# A nanobody against the helical face of a DUF2188 domain

The surface this nanobody covers on its target, a DUF2188 domain-containing protein, is a helical face flanked by a strand and by loop residues. Its middle is made of small and hydrophobic side chains, with charged ones toward either end. All structures and binding effects here are computed rather than measured, and they may be mistaken.

Target: MEHEETYHGHRIIVTTLQQAEGDWTSQAELLDSGRRIPVAGGSDNRYQSEEEARQAALSMAAGAIDRARISRGKP

Starting nanobody: EVQLVESGGGTVQPGGSLRLSCEVSGTIFSTLNMGWDRQAPGKQRELVATIFIGGGTNYADSVKGRFAISRDKDKNTVYLEMNNLKPEDTAVYYCDVFVFDEEVGEFRRSWGQGTQVTVSS

Numbering runs sequentially along each chain, without an antibody scheme. At the start, the binder's CDR1 meets target Gln55 and Ser59, while CDR2 lies toward target Asn45, Ala56 and Met60. CDR3 reaches from target Tyr7 to Asp66, and the framework covers target Arg67 and Ile70. Each round makes replacements in the binder and is judged against the template, the best design so far.

## Round 1: F52T and R109S

Binder Phe52, in CDR2, rests on target Ala56. Arg109, in CDR3, hydrogen-bonds to target Ser59 and forms a salt bridge with Asp66.

The pair is predicted to be harmless but brings no gain, so the template stays. Thr52 still touches target Ala56, and Ser109 hydrogen-bonds to target Tyr7 and Asp66. These new polar contacts may make up for the lost salt bridge.

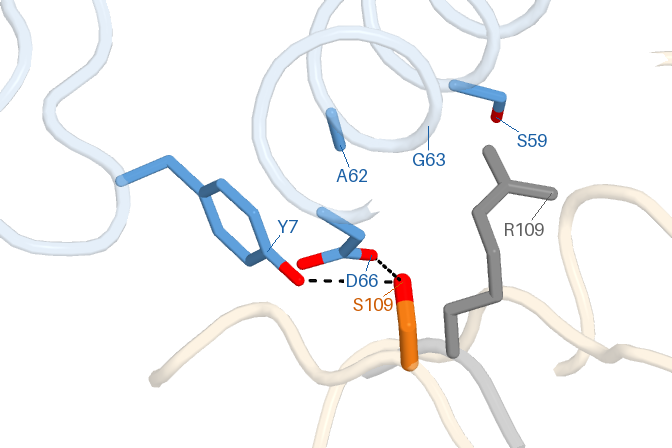
R109S beside target Tyr7, Ser59 and Asp66, with the old side chain gray, the new one orange and target residues blue. Throughout, dashed lines are the polar contacts of just the one model drawn; the description keeps to bonds found in a majority of the models.

## Round 2: N58S and F98N

Asn58 in the binder's CDR2 lies against target Met60, and Phe98 in CDR3 sits among target Tyr7, Ser59 and Ala62.

Computed binding goes down sharply, and the variant has no reliable placement. A small amide is probably a poor substitute for a ring in the middle of the interface, though N58S may share the blame.

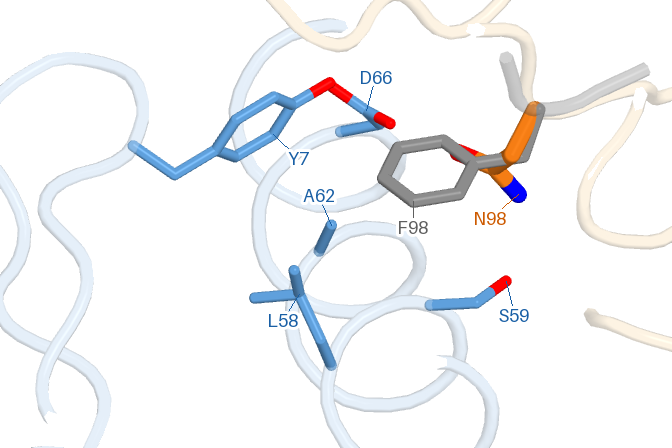
F98N, laid onto the template's pose, with target Tyr7, Leu58, Ser59 and Ala62.

## Round 3: G56D and F107D

Binder Gly56, in CDR2, has no consistent partner. Phe107, in CDR3, covers target Glu5, Tyr7 and Leu58.

These replacements are predicted to be very harmful, and the complex is left uncertain. Asp107 would plausibly give up hydrophobic contact while bringing a negative charge near target Glu5. Losing glycine's flexibility could also strain CDR2.

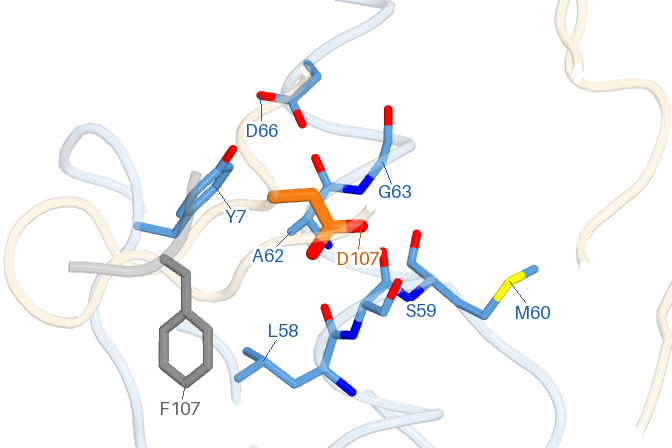
F107D, laid onto the template's pose, with target Tyr7 and Leu58.

## Round 4: L32K and G54E

Leu32 in the binder's CDR1 leans on target Gln55, while Gly54 in CDR2 only grazes target Glu52.

A large fall in computed binding follows, with no dependable pose. The new glutamate might be repelled by target Glu52, or lysine might fit poorly where leucine sat. The two effects cannot be separated.

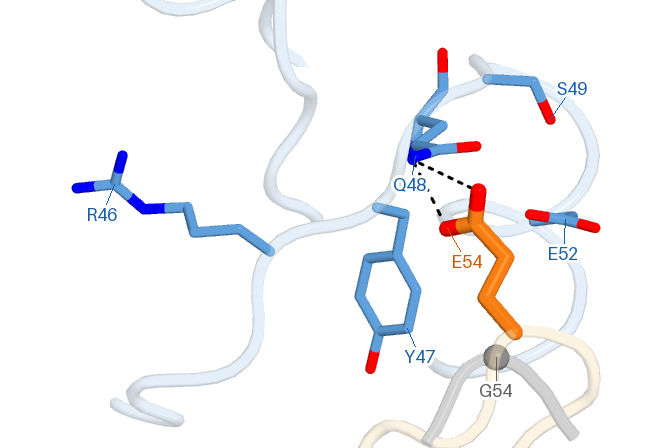
G54E near target Tyr47, Gln48, Ser49 and Glu52.

## Round 5: G56F and F107M

The replacements fall on binder Gly56, which has no lasting contact, and Phe107, the ring over target Glu5, Tyr7 and Leu58.

Again the prediction is very harmful and the placement unclear. Methionine is hydrophobic, so perhaps position 107 needs a flat ring as well, or perhaps position 56 cannot take a side chain.

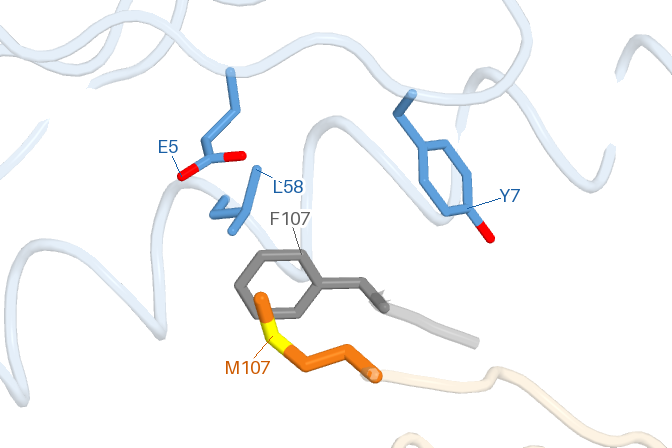
F107M, laid onto the template's pose, with target Glu5, Tyr7 and Leu58.

## Round 6: N33T and R109Q

Binder Asn33, in CDR1, hydrogen-bonds to target Ser59. Arg109 bonds to the same serine and pairs with target Asp66.

Computed binding goes down, and no trustworthy pose emerges. Glutamine cannot form the salt bridge, but neither could the serine tolerated in round 1, so charge alone does not explain the loss.

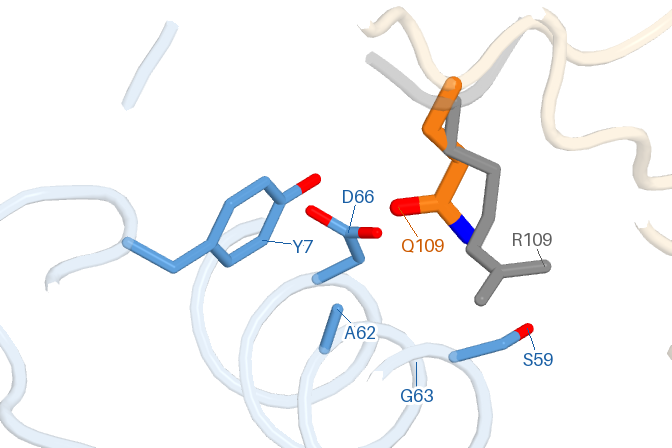
R109Q, laid onto the template's pose, with target Tyr7, Ser59 and Asp66.

## Round 7: N58F and F107Y

Binder Asn58 touches target Met60, and Phe107 lies across target Glu5, Tyr7 and Leu58.

This combination is predicted to be helpful and becomes the template. Binder Phe58 contacts both Gly41 and Met60 of the target. Tyr107 stays against target Tyr7 and Leu58 and adds a hydrogen bond to target Arg54. Methionine packs well with aromatic rings, and tyrosine offers a hydroxyl without giving up the ring, so either replacement could contribute.

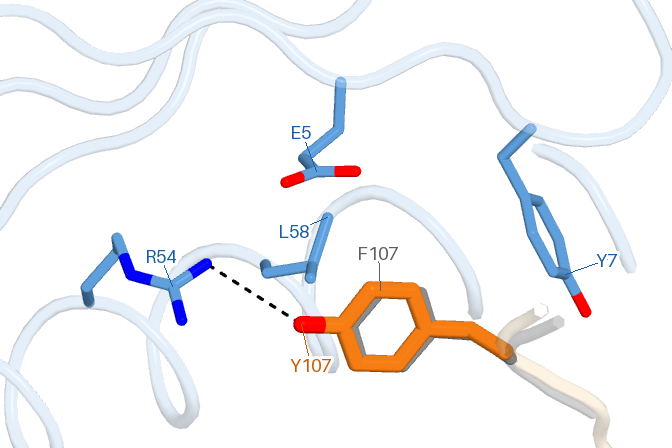
F107Y with target Glu5, Tyr7, Arg54 and Leu58.

## Round 8: F58Q and F98Q

Binder Phe58 spans target Gly41 and Met60, while Phe98 occupies the patch around target Tyr7 and Ala62.

Computed binding goes down steeply, and the nanobody docks differently. Its Gln58 now meets target Arg67, and Gln98 hydrogen-bonds to target Tyr7 and Asp66. The rings probably help hold the original orientation in a way these amides cannot.

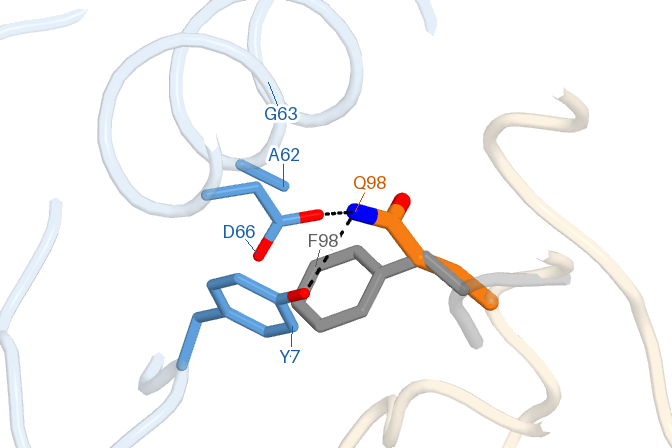
F98Q with target Tyr7, Ala62 and Asp66, the old binder laid onto the new pose.

## Round 9: F52Y and Y107L

In the template, binder Phe52 touches target Ala56 and Met60. Tyr107 contacts target Tyr7 and Leu58 and bonds to Arg54.

The pair is predicted to be very harmful, leaving no convincing pose. Leucine lacks both the ring and the hydroxyl at 107, while an added hydroxyl at 52 may be hard to accommodate.

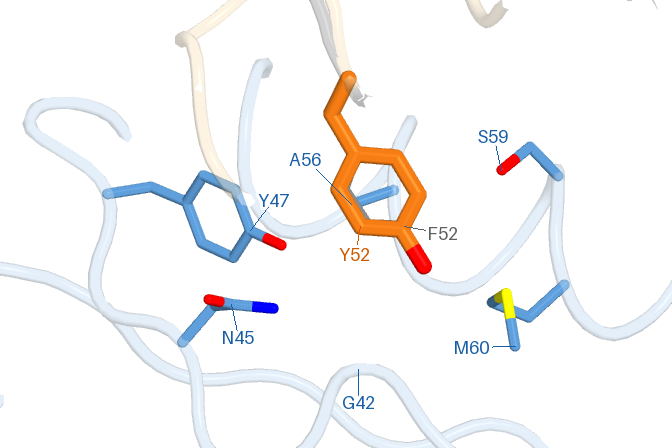
F52Y, laid onto the template's pose, with target Asn45, Tyr47, Ala56 and Met60.

## Round 10: F58Y and R109F

Binder Phe58 sits against target Gly41 and Met60, and Arg109 links the target's Ser59 backbone with Asp66.

Here computed binding goes down. Binder Tyr58 keeps target Met60 but loses Gly41. Phe109 settles on target Ala62 and Gly63 and makes a backbone hydrogen bond with Tyr7, while binder Phe98 and Tyr107 both lose that tyrosine. The new ring may be disturbing its neighbours, besides giving up the salt bridge.

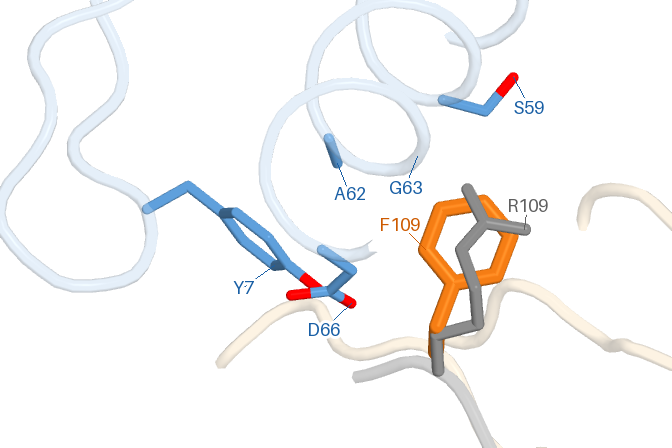
R109F with target Tyr7, Ala62, Gly63 and Asp66.

## Round 11: G56W and R109K

Binder Gly56 just brushes target Asn45, and Arg109 engages target Ser59 and Asp66.

The predicted effect is very harmful, with no settled placement. Lysine keeps the charge, though not arginine's hydrogen-bond geometry. Every variant replacing Gly56 has fared badly, which casts suspicion on the tryptophan, although that position is never changed alone.

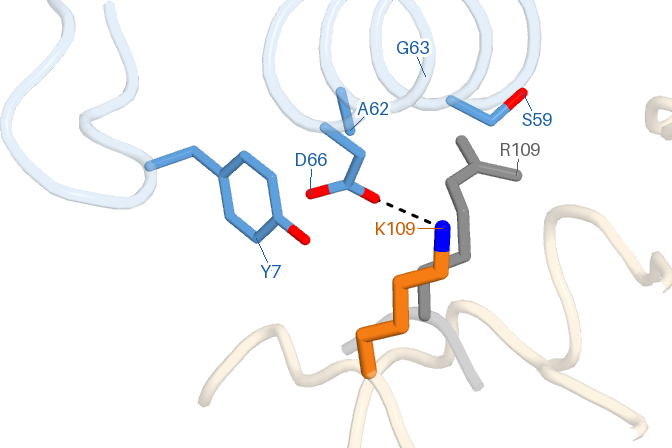
R109K with target Tyr7, Ser59 and Asp66.

## Round 12: L32I and N33T

In CDR1, binder Leu32 contacts target Gln55 and Asn33 hydrogen-bonds to target Ser59.

Computed binding goes up, and both replacements enter the template. Ile32 keeps target Gln55, while Thr33 both bonds to Ser59 and fits against it. Binder Phe98 also reaches target Leu58, and Arg109 bonds to the Ser59 side chain. The branched residues may seat CDR1 more snugly. N33T also appeared in round 6, so that loss probably reflects R109Q or the different background.

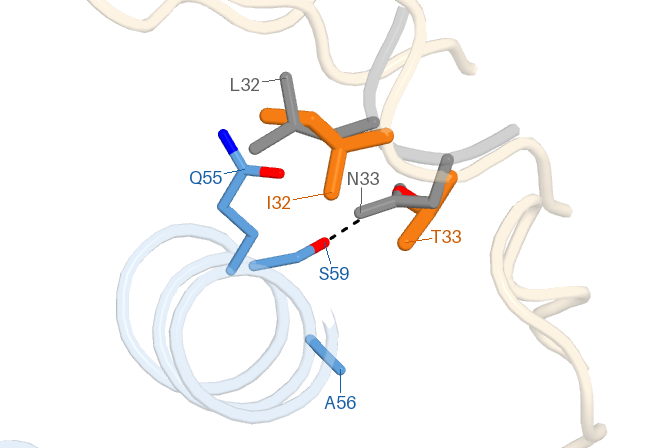
L32I and N33T with target Gln55, Ala56 and Ser59.

## Round 13: T33N and R109F

Binder Thr33 and Arg109 both hydrogen-bond to target Ser59. The arginine also pairs with target Asp66, close to the like charge of Arg67.

Together the replacements are predicted to be harmful. Asn33 keeps the hydrogen bond but loses the close fit. Phe109 lies on target Ser59, Ala62 and Gly63, and binder Phe98 again loses target Tyr7. The echo of round 10 suggests that a ring at 109 interferes with the one at 98.

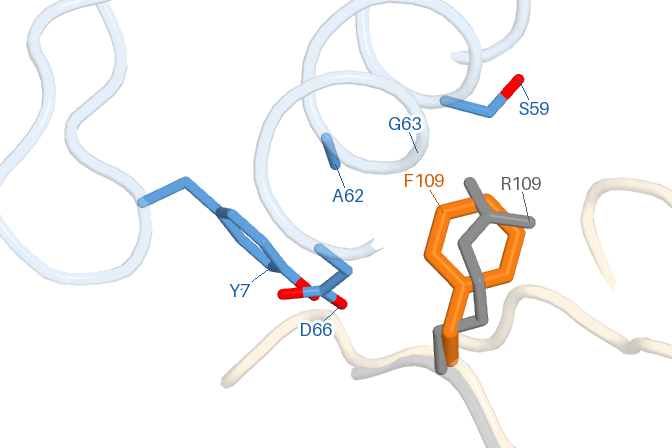
R109F with target Ser59, Ala62, Gly63 and Asp66.

## Round 14: F52T and Y107Q

Binder Phe52 now touches target Asn45, Ala56 and Met60. Tyr107 holds target Tyr7, Leu58 and Arg54.

Computed binding goes down. Thr52 keeps target Ala56 and hydrogen-bonds to target Glu52, but Gln107 only skims the patch the tyrosine covered. Since F52T was tolerated in round 1, Y107Q is the likelier cause, though the template has changed since then.

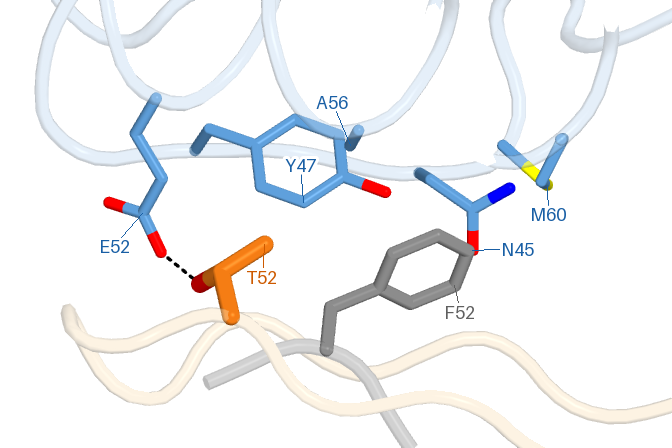
F52T with target Asn45, Glu52, Ala56 and Met60.

## Round 15: F98Y and R108E

Binder Phe98 nestles among target Tyr7, Leu58, Ser59 and Ala62, while Arg108 in CDR3 has only a glancing contact with Tyr7.

This proves very harmful in the prediction. Tyr98 retains only target Ser59, and Glu108 finds no stable partner. The site may have no room for a hydroxyl, although the charge reversal could also unsettle CDR3.

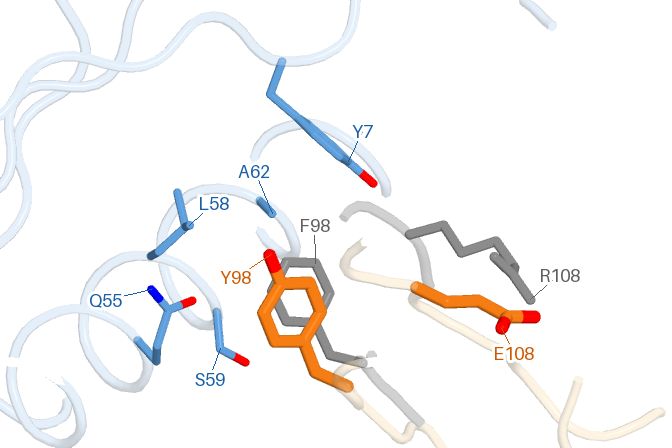
F98Y and R108E with target Tyr7, Leu58, Ser59 and Ala62.

## Round 16: I32Y and F58S

Binder Ile32 rests against target Gln55, and Phe58 against target Gly41 and Met60.

Computed binding goes far down, and the pose becomes uncertain. Serine would leave target Met60 less covered, and tyrosine may be too bulky at binder position 32.

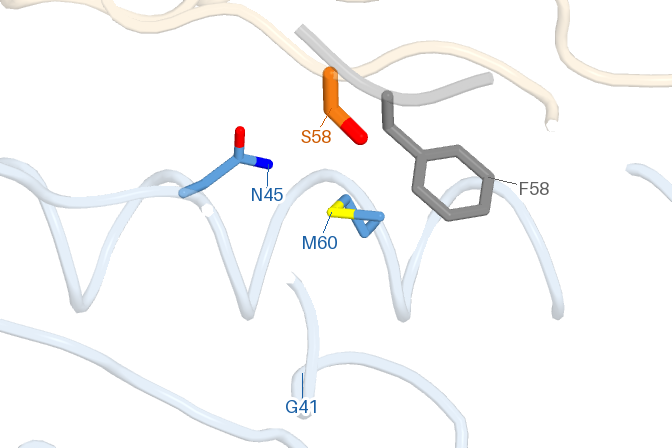
F58S with target Gly41, Asn45 and Met60.

## The final design

The best design is the template from round 12, carrying L32I, N33T, N58F and F107Y. Its predicted binding is far better than that of the start, with moderate confidence in the interface.

Final nanobody: EVQLVESGGGTVQPGGSLRLSCEVSGTIFSTITMGWDRQAPGKQRELVATIFIGGGTFYADSVKGRFAISRDKDKNTVYLEMNNLKPEDTAVYYCDVFVFDEEVGEYRRSWGQGTQVTVSS

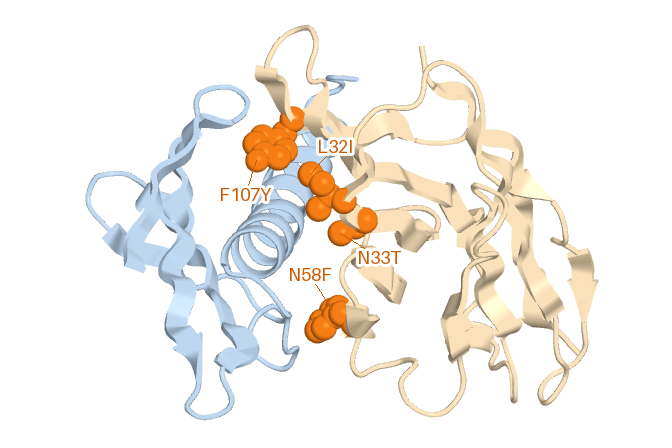
The whole final complex, target pale blue and binder pale orange, with side chains that differ from the start as orange spheres.

## What this target wants

The predictions favor aromatic cover on both sides of the helical face. Binder Phe98 and Tyr107 take the patch around target Tyr7 and Leu58, with the tyrosine also bonding to target Arg54. Binder Phe58 and Phe52 cover target Met60, although threonine at 52 was tolerated in one background. Between these groups, compact Ile32 and Thr33 suit target Gln55 and Ser59.

At the charged end, the favored design keeps binder Arg109 against target Asp66, with serine the only alternative seen in a tolerated variant. The untested framework supplies Asp37 and Leu47 for target Arg67, and Arg45 and Trp111 for target Ile70.

Because replacements came in pairs, the cautions are inferences. On the binder, the predictions argue against changing Phe98, removing the ring at 107, placing small or polar residues at 58, putting a ring at 109, replacing Gly54 or Gly56, and adding charge or bulk at 32.